# Reshaping an antibody interface against a barstar family protein

The target was a barstar family protein from Enterobacterales.

Target sequence: MIFKFYEKYPSLDISQVFCARIDPEIRLSSELLKSFYYLLWFPGYFGFNWDALNDCLCDLSWIDSKKIVIIHEKLPELLDGEKVIYLDILSHAVLSWQDDNALDFEVYFKQEDKQQIEELLTLAKRNEESKG

Starting antibody Fv: VH: EVQLVESGGGLVQPGGSLRLSCAASGFTFSRYRMHWVRQAPGKGLEWVASISHRGYFIYYADSVKGRFTISADTSKNTAYLQMNSLRAEDTAVYYCARQSLRSGRGPRKNFDYWGQGTLVTVSS VL: DIQMTQSPSSLSASVGDRVTITCRASQSIYDRLAWYQQKPGKAPKLLIYSASTLQSGVPSRFSGSRSGTDFTLTISSLQPEDFATYYCQQGLVSPVTFGQGTKVEIK

Predicted starting complex, target first:
């Protein structure tokens, strides 16, 4: 629902859409954060941590496009706790842009990853409720 | 209507402990980063601690690291500040504040709603 | 950390005066600056965010501007309810930091 799931790689007009393709071979959070830094032109004050990623994905004021798309061919093989945080950050960013429609911000995953992603996001909500 | 209500302040001896609460209403609590900001009598504003939405990221001012713990209970729409090993310089009015959500492009790391504050006095 | 230097520390003014308060950041913060008003015994109230955008419900006599790392809060015609302490605050990076405050007193 929040994310888009595809079977066939999306056909995107690169003259109208700013596209960032996440390398399917990423296995470390440091590689993923560095990938975002370069792909989305993050400013030099980017702190290379999850909270900094959340802040930048809710900003994006340095990109002059009305539509930004993040495409995953594979859910990165991070540690399970990191996958939960990453997916929640992406979900938060999508929702934040939908609230005032200031930017068309979309996140794509392959259909085959849908069940795992939904399970991880459900786990995040349960842990939040149990911890208070 | 957005409301933040602090409680738990009082008089305590140095080395003592207090737990502050910030009861929130009128908004989806789990979507917002919450902050504690304090103000010593006759002094300016000093940021103390923050907790991100869903509690993933917690930060403290250097002056309180190791002594204070920020937490939140989203089922009760309440943020907390556990203050241990209190010192005279911790004497202040403690405000909880809600960080604004994004509006247009650009993050808003500013505080659109504040509670009334609760006074903490650390004195022998 | 980004230091915010606010001036003056206090000023006296009469109703109807034009009042200007300045705030300087120790490094570029772009337009990520907020202004707050605080009256005695009350919590701060957000006046301006993003350097020049008025918060909803704030009178139009308040305005903010930016020149590089220098920021200005202006009250075009001071009203009795504007006697208060004003704080600037950078909102670019955590931890957020405040200026020392400017007390505006009645002459």

The site was mostly helical, with acidic residues such as Asp51, Asp55 and Asp88 among the aromatic Tyr45, Trp50 and Trp97. All structures and binding effects here were computed, not measured. H: and L: mark the antibody's heavy and light chains, numbered sequentially; unprefixed residues are the target's.

## Around Asn54, Asp88 and the Trp97 region

H:His53→Tyr/L:Ser94→Pro in the starting antibody strengthened predicted binding. In CDR-H2, histidine had rested against His92; tyrosine kept that contact and reached Asn54, adding packing and a hydrogen bond. Neither residue at L:94 made steady contact, so tyrosine was the likelier contributor. Both substitutions were carried forward as the current lead.

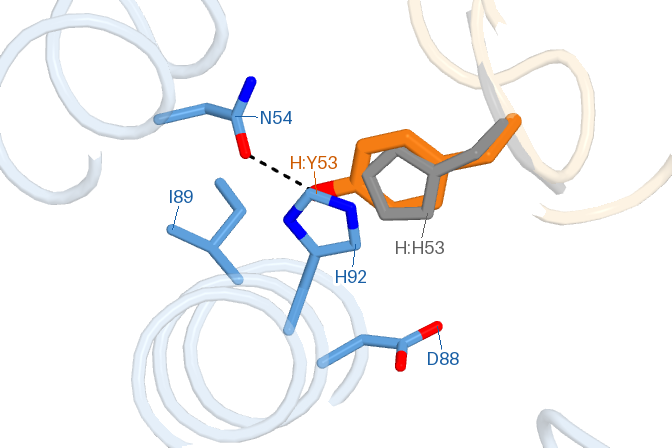
H:His53→Tyr near Asn54 and His92, with the old side chain gray, the new one orange and target residues blue. Here and below, any dashes link polar atoms that lie close in one sampled model; some don't hold up in repeat predictions, and the text doesn't count them.

With H:Arg54→Gln/L:Tyr30→Met engineered in, the antibody was predicted to be a looser partner. Arginine had formed salt bridges with Asp88 and Glu128, which neutral glutamine only brushed. Methionine preserved the packing on Tyr45, pointing to the lost charge as the probable cost.

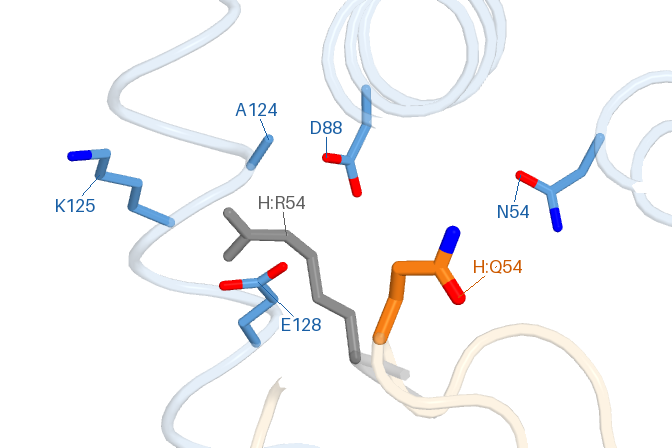
H:Arg54→Gln near Asp88 and Glu128.

The computed effect of H:Arg54→Asp/H:Arg102→Val/H:Arg105→His was severely detrimental. In CDR-H3, H:Arg102 had paired with Asp100, and H:Arg105 had hydrogen-bonded to the backbone of Leu60, Ile63 and Ser65. The mutant could not be placed reliably, but stripping three positive charges plausibly suited this acidic surface poorly.

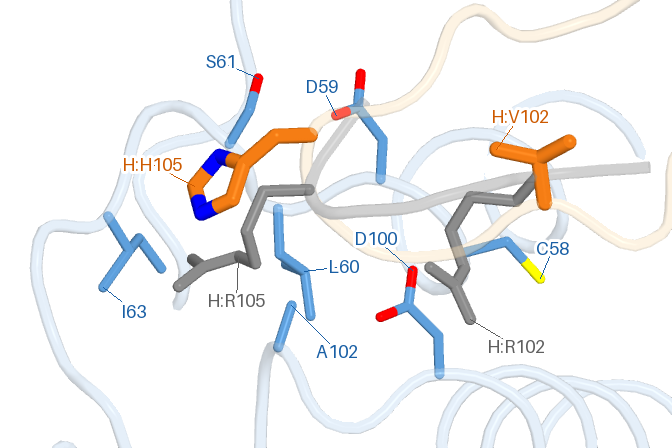
H:Arg105→His/H:Arg102→Val near Leu60, Ile63 and Asp100.

For predicted binding, H:Ser30→Ala/H:Arg31→Glu/H:Gly104→Asp was very harmful. In CDR-H1, serine had only grazed Glu128, but H:Arg31 had formed a salt bridge with Asp99; glutamate offered just a backbone hydrogen bond to His92. Aspartate put a like charge beside Asp100, where glycine's backbone had bonded, suggesting repulsion.

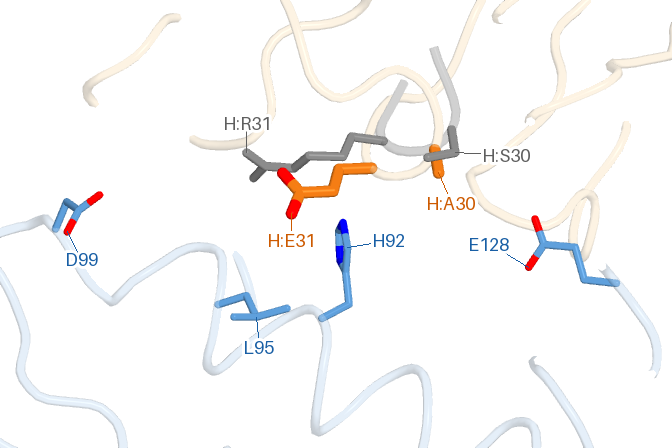
H:Arg31→Glu/H:Ser30→Ala near His92, Asp99 and Glu128.

Consider H:Arg31→Tyr/H:Arg102→Val. It hurt modelled binding. Tyrosine packed on Leu95 and valine on Cys58, but the salt bridges to Asp99 and Asp100 disappeared, as did H:Arg102's bonds to Ser96. Nonpolar contact apparently did not repay those losses.

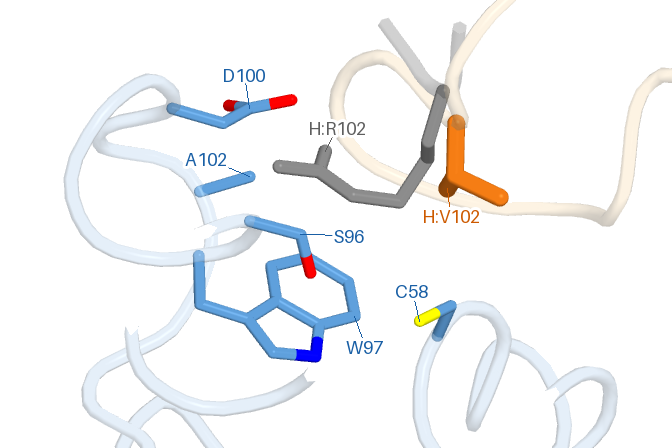
H:Arg102→Val near Cys58, Ser96 and Asp100.

H:Arg105→Asn/L:Leu92→Val weakened predicted binding. Arginine had reached the backbone around Ile63 while lying against Trp97 and Leu103. Asparagine, probably too short, only skimmed Asp59 and Ser61. Valine maintained the light chain's contact with Tyr45.

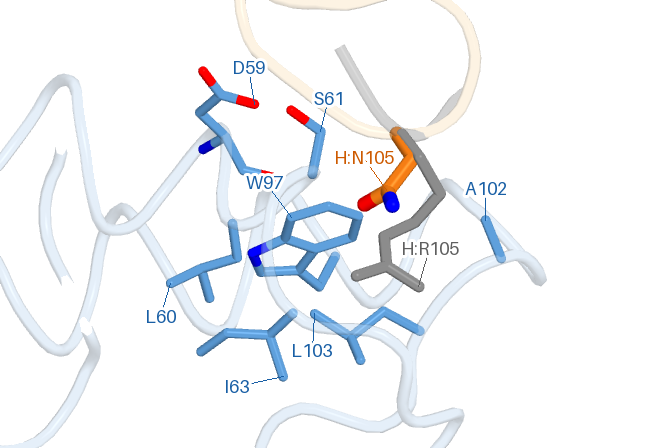
H:Arg105→Asn near Ile63, Trp97 and Leu103.

## Trp50, Tyr45 and the neighboring acids

With H:Phe57→Glu/H:Tyr59→Asp, the antibody was expected to be a far looser partner. Both CDR-H2 rings had packed against Asp51, with phenylalanine also touching Trp50 and tyrosine supplying a hydrogen bond. No dependable model of the complex emerged; two new carboxylates would presumably repel Asp51.

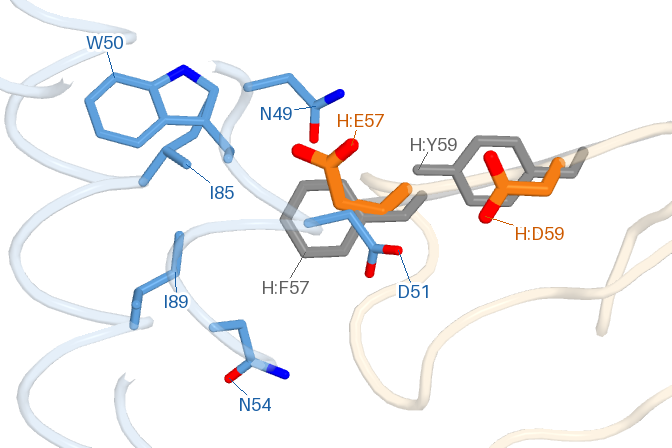
H:Phe57→Glu/H:Tyr59→Asp near Trp50 and Asp51.

The predicted effect of H:Arg102→Met/L:Tyr30→Trp/L:Leu92→Tyr was strongly unfavorable. Methionine packed on Cys58, Ser96 and Trp97 but lacked arginine's hydrogen bonds and salt bridge. L:Tyr92 still met Tyr45, whereas L:Trp30 lost steady contact. Either loss could have mattered.

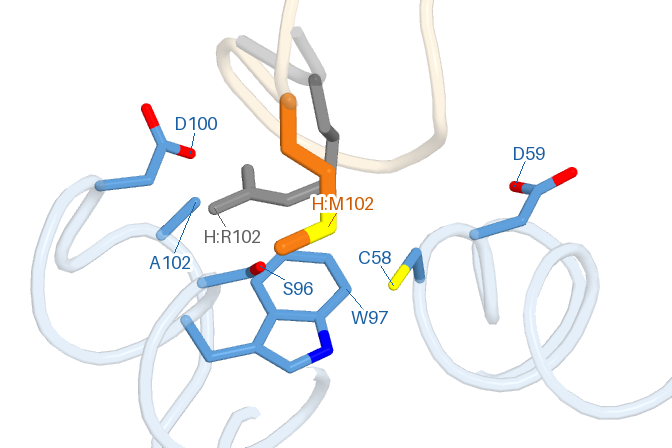
H:Arg102→Met near Cys58, Trp97 and Asp100.

For modelled binding, H:Tyr53→Ser/H:Arg54→Asn/L:Tyr30→Gln was highly detrimental. Serine gave up the hydrogen bond to Asn54, asparagine lost the salt bridges to Asp88 and Glu128, and glutamine hardly met Tyr45. These smaller polar side chains seemed unable to span the gaps.

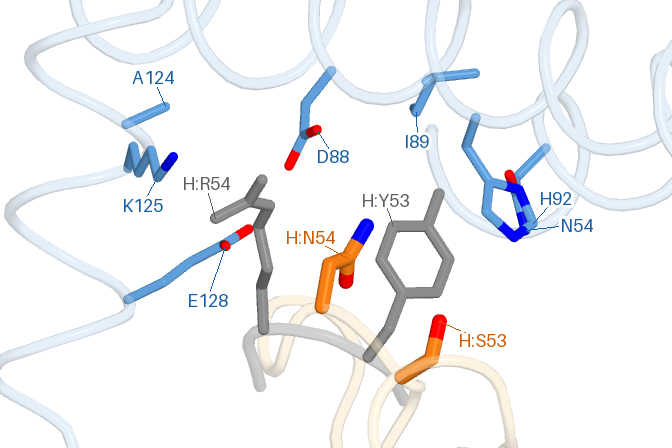
H:Arg54→Asn/H:Tyr53→Ser near Asn54, Asp88 and Glu128.

Take H:Arg54→Thr/H:Tyr56→Phe. It reduced predicted binding. Threonine touched Glu128 but formed no salt bridge. Phenylalanine still packed on Ile85 but, lacking a hydroxyl, lost tyrosine's hydrogen bond to Asp88. That aspartate was thus deprived of two polar partners, a likely cost.

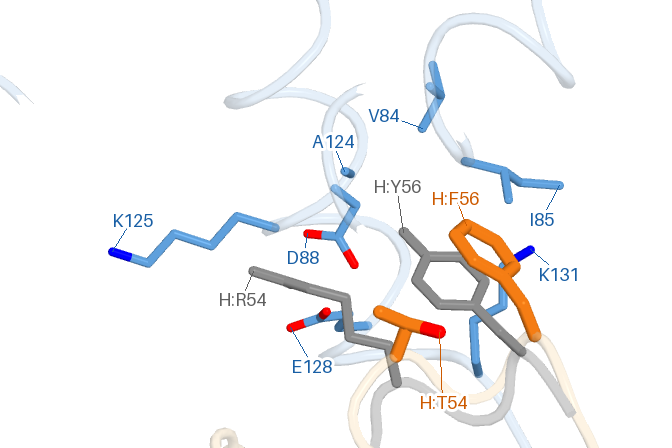
H:Tyr56→Phe/H:Arg54→Thr near Ile85, Asp88 and Glu128.

## Asp51 and the surface facing CDR-H3

H:Arg33→Tyr/H:Lys109→Arg strengthened predicted binding. In CDR-H1, tyrosine replaced a salt bridge to Asp51 with packing and hydrogen bonds to Asp51 and Asn54. Meanwhile, H:Arg109 paired with Asp51, whereas lysine had paired with Asp55. The substitutions may have cooperated, one adding contacts while the other kept Asp51's charge balanced. Both joined the current lead.

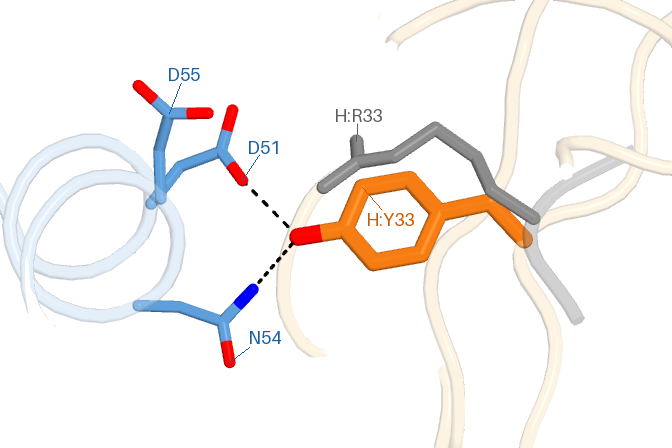
H:Arg33→Tyr near Asp51, Asn54 and Asp55.

Given H:Phe57→Arg/H:Gly104→Ile, the antibody was predicted to be a much looser partner. In the current lead, phenylalanine lay against Trp50, Asp51, Ile85 and Ile89, and glycine's backbone bonded to Asp100. The mutant's placement was uncertain, so explanations were tentative: the largely nonpolar patch may prefer a ring, and H:104 may need glycine's flexibility.

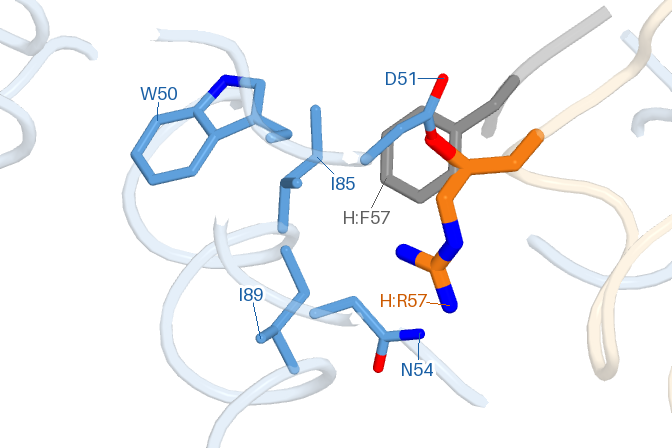
H:Phe57→Arg near Trp50, Ile85 and Ile89.

The computed effect of H:Arg105→Lys/H:Asn110→His/L:Val96→Leu was favorable. In the current lead's model, H:Arg105 touched only Ser61. Lysine also packed on Leu60, Trp97 and Leu103 and bonded to the backbone of Ile63 and Ser65, much as arginine had in earlier models. A long, flexible cation seemed to fit there. The other two positions made no steady contact before or after, though indirect effects remained possible. All three substitutions entered the current lead.

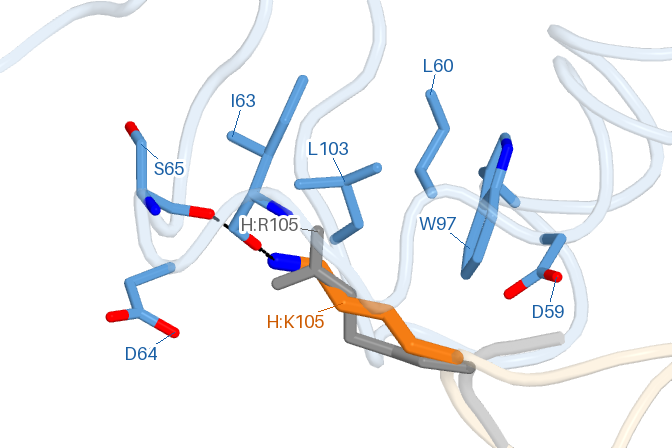
H:Arg105→Lys near Ile63, Ser65, Trp97 and Leu103.

For predicted binding, H:Arg54→His/H:Gly104→His/H:Arg109→Lys was very damaging. H:His54 touched Asp88 and Glu128 without forming salt bridges. H:His104 packed on Ala102 but lost the backbone bond to Asp100. Lysine paired only with Asp55, whereas arginine had by then engaged Asp51 too. The polar losses probably accumulated.

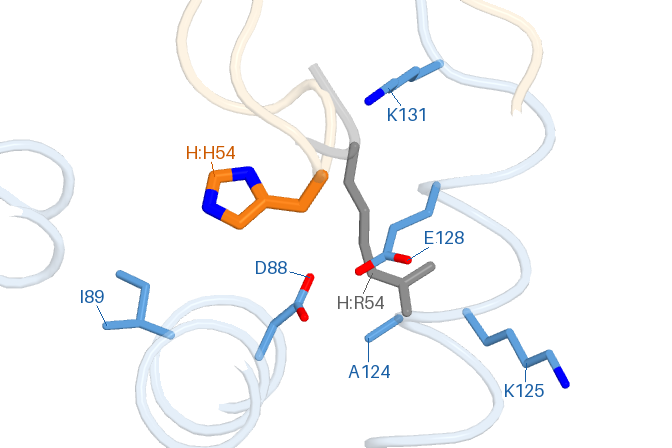
H:Arg54→His near Asp88 and Glu128.

Consider H:Phe57→Leu/H:Gly106→Tyr/L:Arg32→Pro. It badly hurt modelled binding. Phenylalanine had packed on Trp50, glycine's backbone had bonded to Asp59, and L:Arg32 in CDR-L1 had engaged Tyr45, Asp55 and Asp59. Without a trustworthy bound model, the cause remained unresolved, although proline could not have supplied arginine's salt bridges.

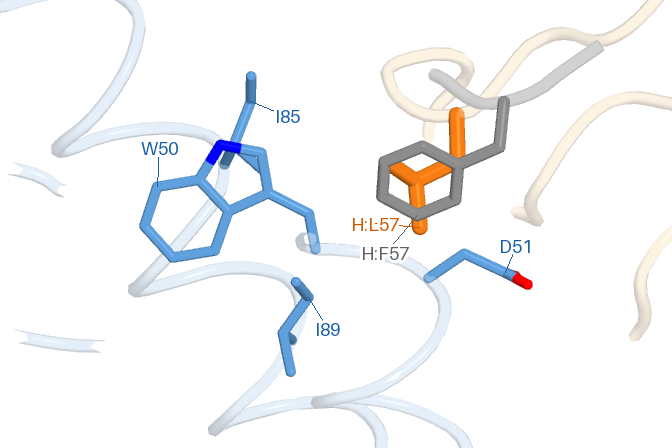
H:Phe57→Leu near Trp50 and Asp51.

## The whole interface

The best design carried H:Arg33→Tyr/H:His53→Tyr/H:Arg105→Lys/H:Lys109→Arg/H:Asn110→His/L:Ser94→Pro/L:Val96→Leu. Its predicted binding was far better than the starting antibody's, and its interface was modelled with confidence.

Final sequence: VH: EVQLVESGGGLVQPGGSLRLSCAASGFTFSRYYMHWVRQAPGKGLEWVASISYRGYFIYYADSVKGRFTISADTSKNTAYLQMNSLRAEDTAVYYCARQSLRSGKGPRRHFDYWGQGTLVTVSS VL: DIQMTQSPSSLSASVGDRVTITCRASQSIYDRLAWYQQKPGKAPKLLIYSASTLQSGVPSRFSGSRSGTDFTLTISSLQPEDFATYYCQQGLVPPLTFGQGTKVEIK

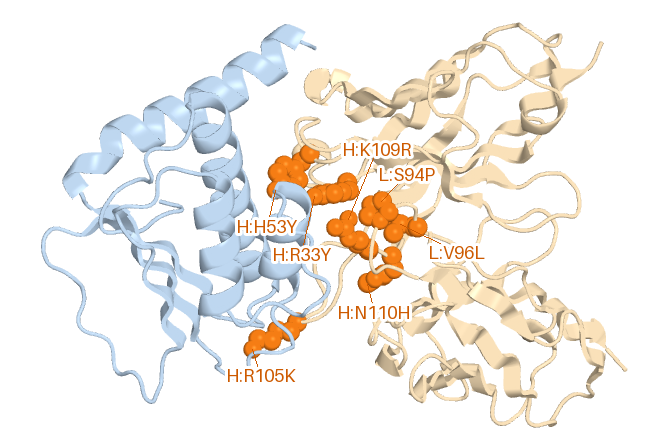
The final complex, with the target pale blue, the antibody pale orange and side chains differing from the start as orange spheres.

Because substitutions always came in groups, preferences at single positions were inferences. The predictions favored long, positive side chains facing the target's acids: H:Arg54 at Asp88 and Glu128, H:Arg31 at Asp99, H:Arg109 at Asp51 and Asp55, and L:Arg32 at Asp55 and Asp59. They also favored a long cation, here lysine, at H:105 to reach the backbone around Ile63. Every mutant replacing H:Arg102 fared worse, although that residue made no steady contact in the final model.

Tyrosines at H:33, H:53, H:56 and H:59 combined packing with hydrogen bonds to Asp51, Asn54 and Asp88. Phenylalanine suited H:57 against Trp50, L:Tyr30 and L:Leu92 covered Tyr45, and glycines at H:104 and H:106 offered backbone bonds to Asp100 and Asp59.

The predictions argued against adding acidic residues, shortening the long contacting side chains, replacing those glycines, or removing a salt bridge without giving the target's acid another partner.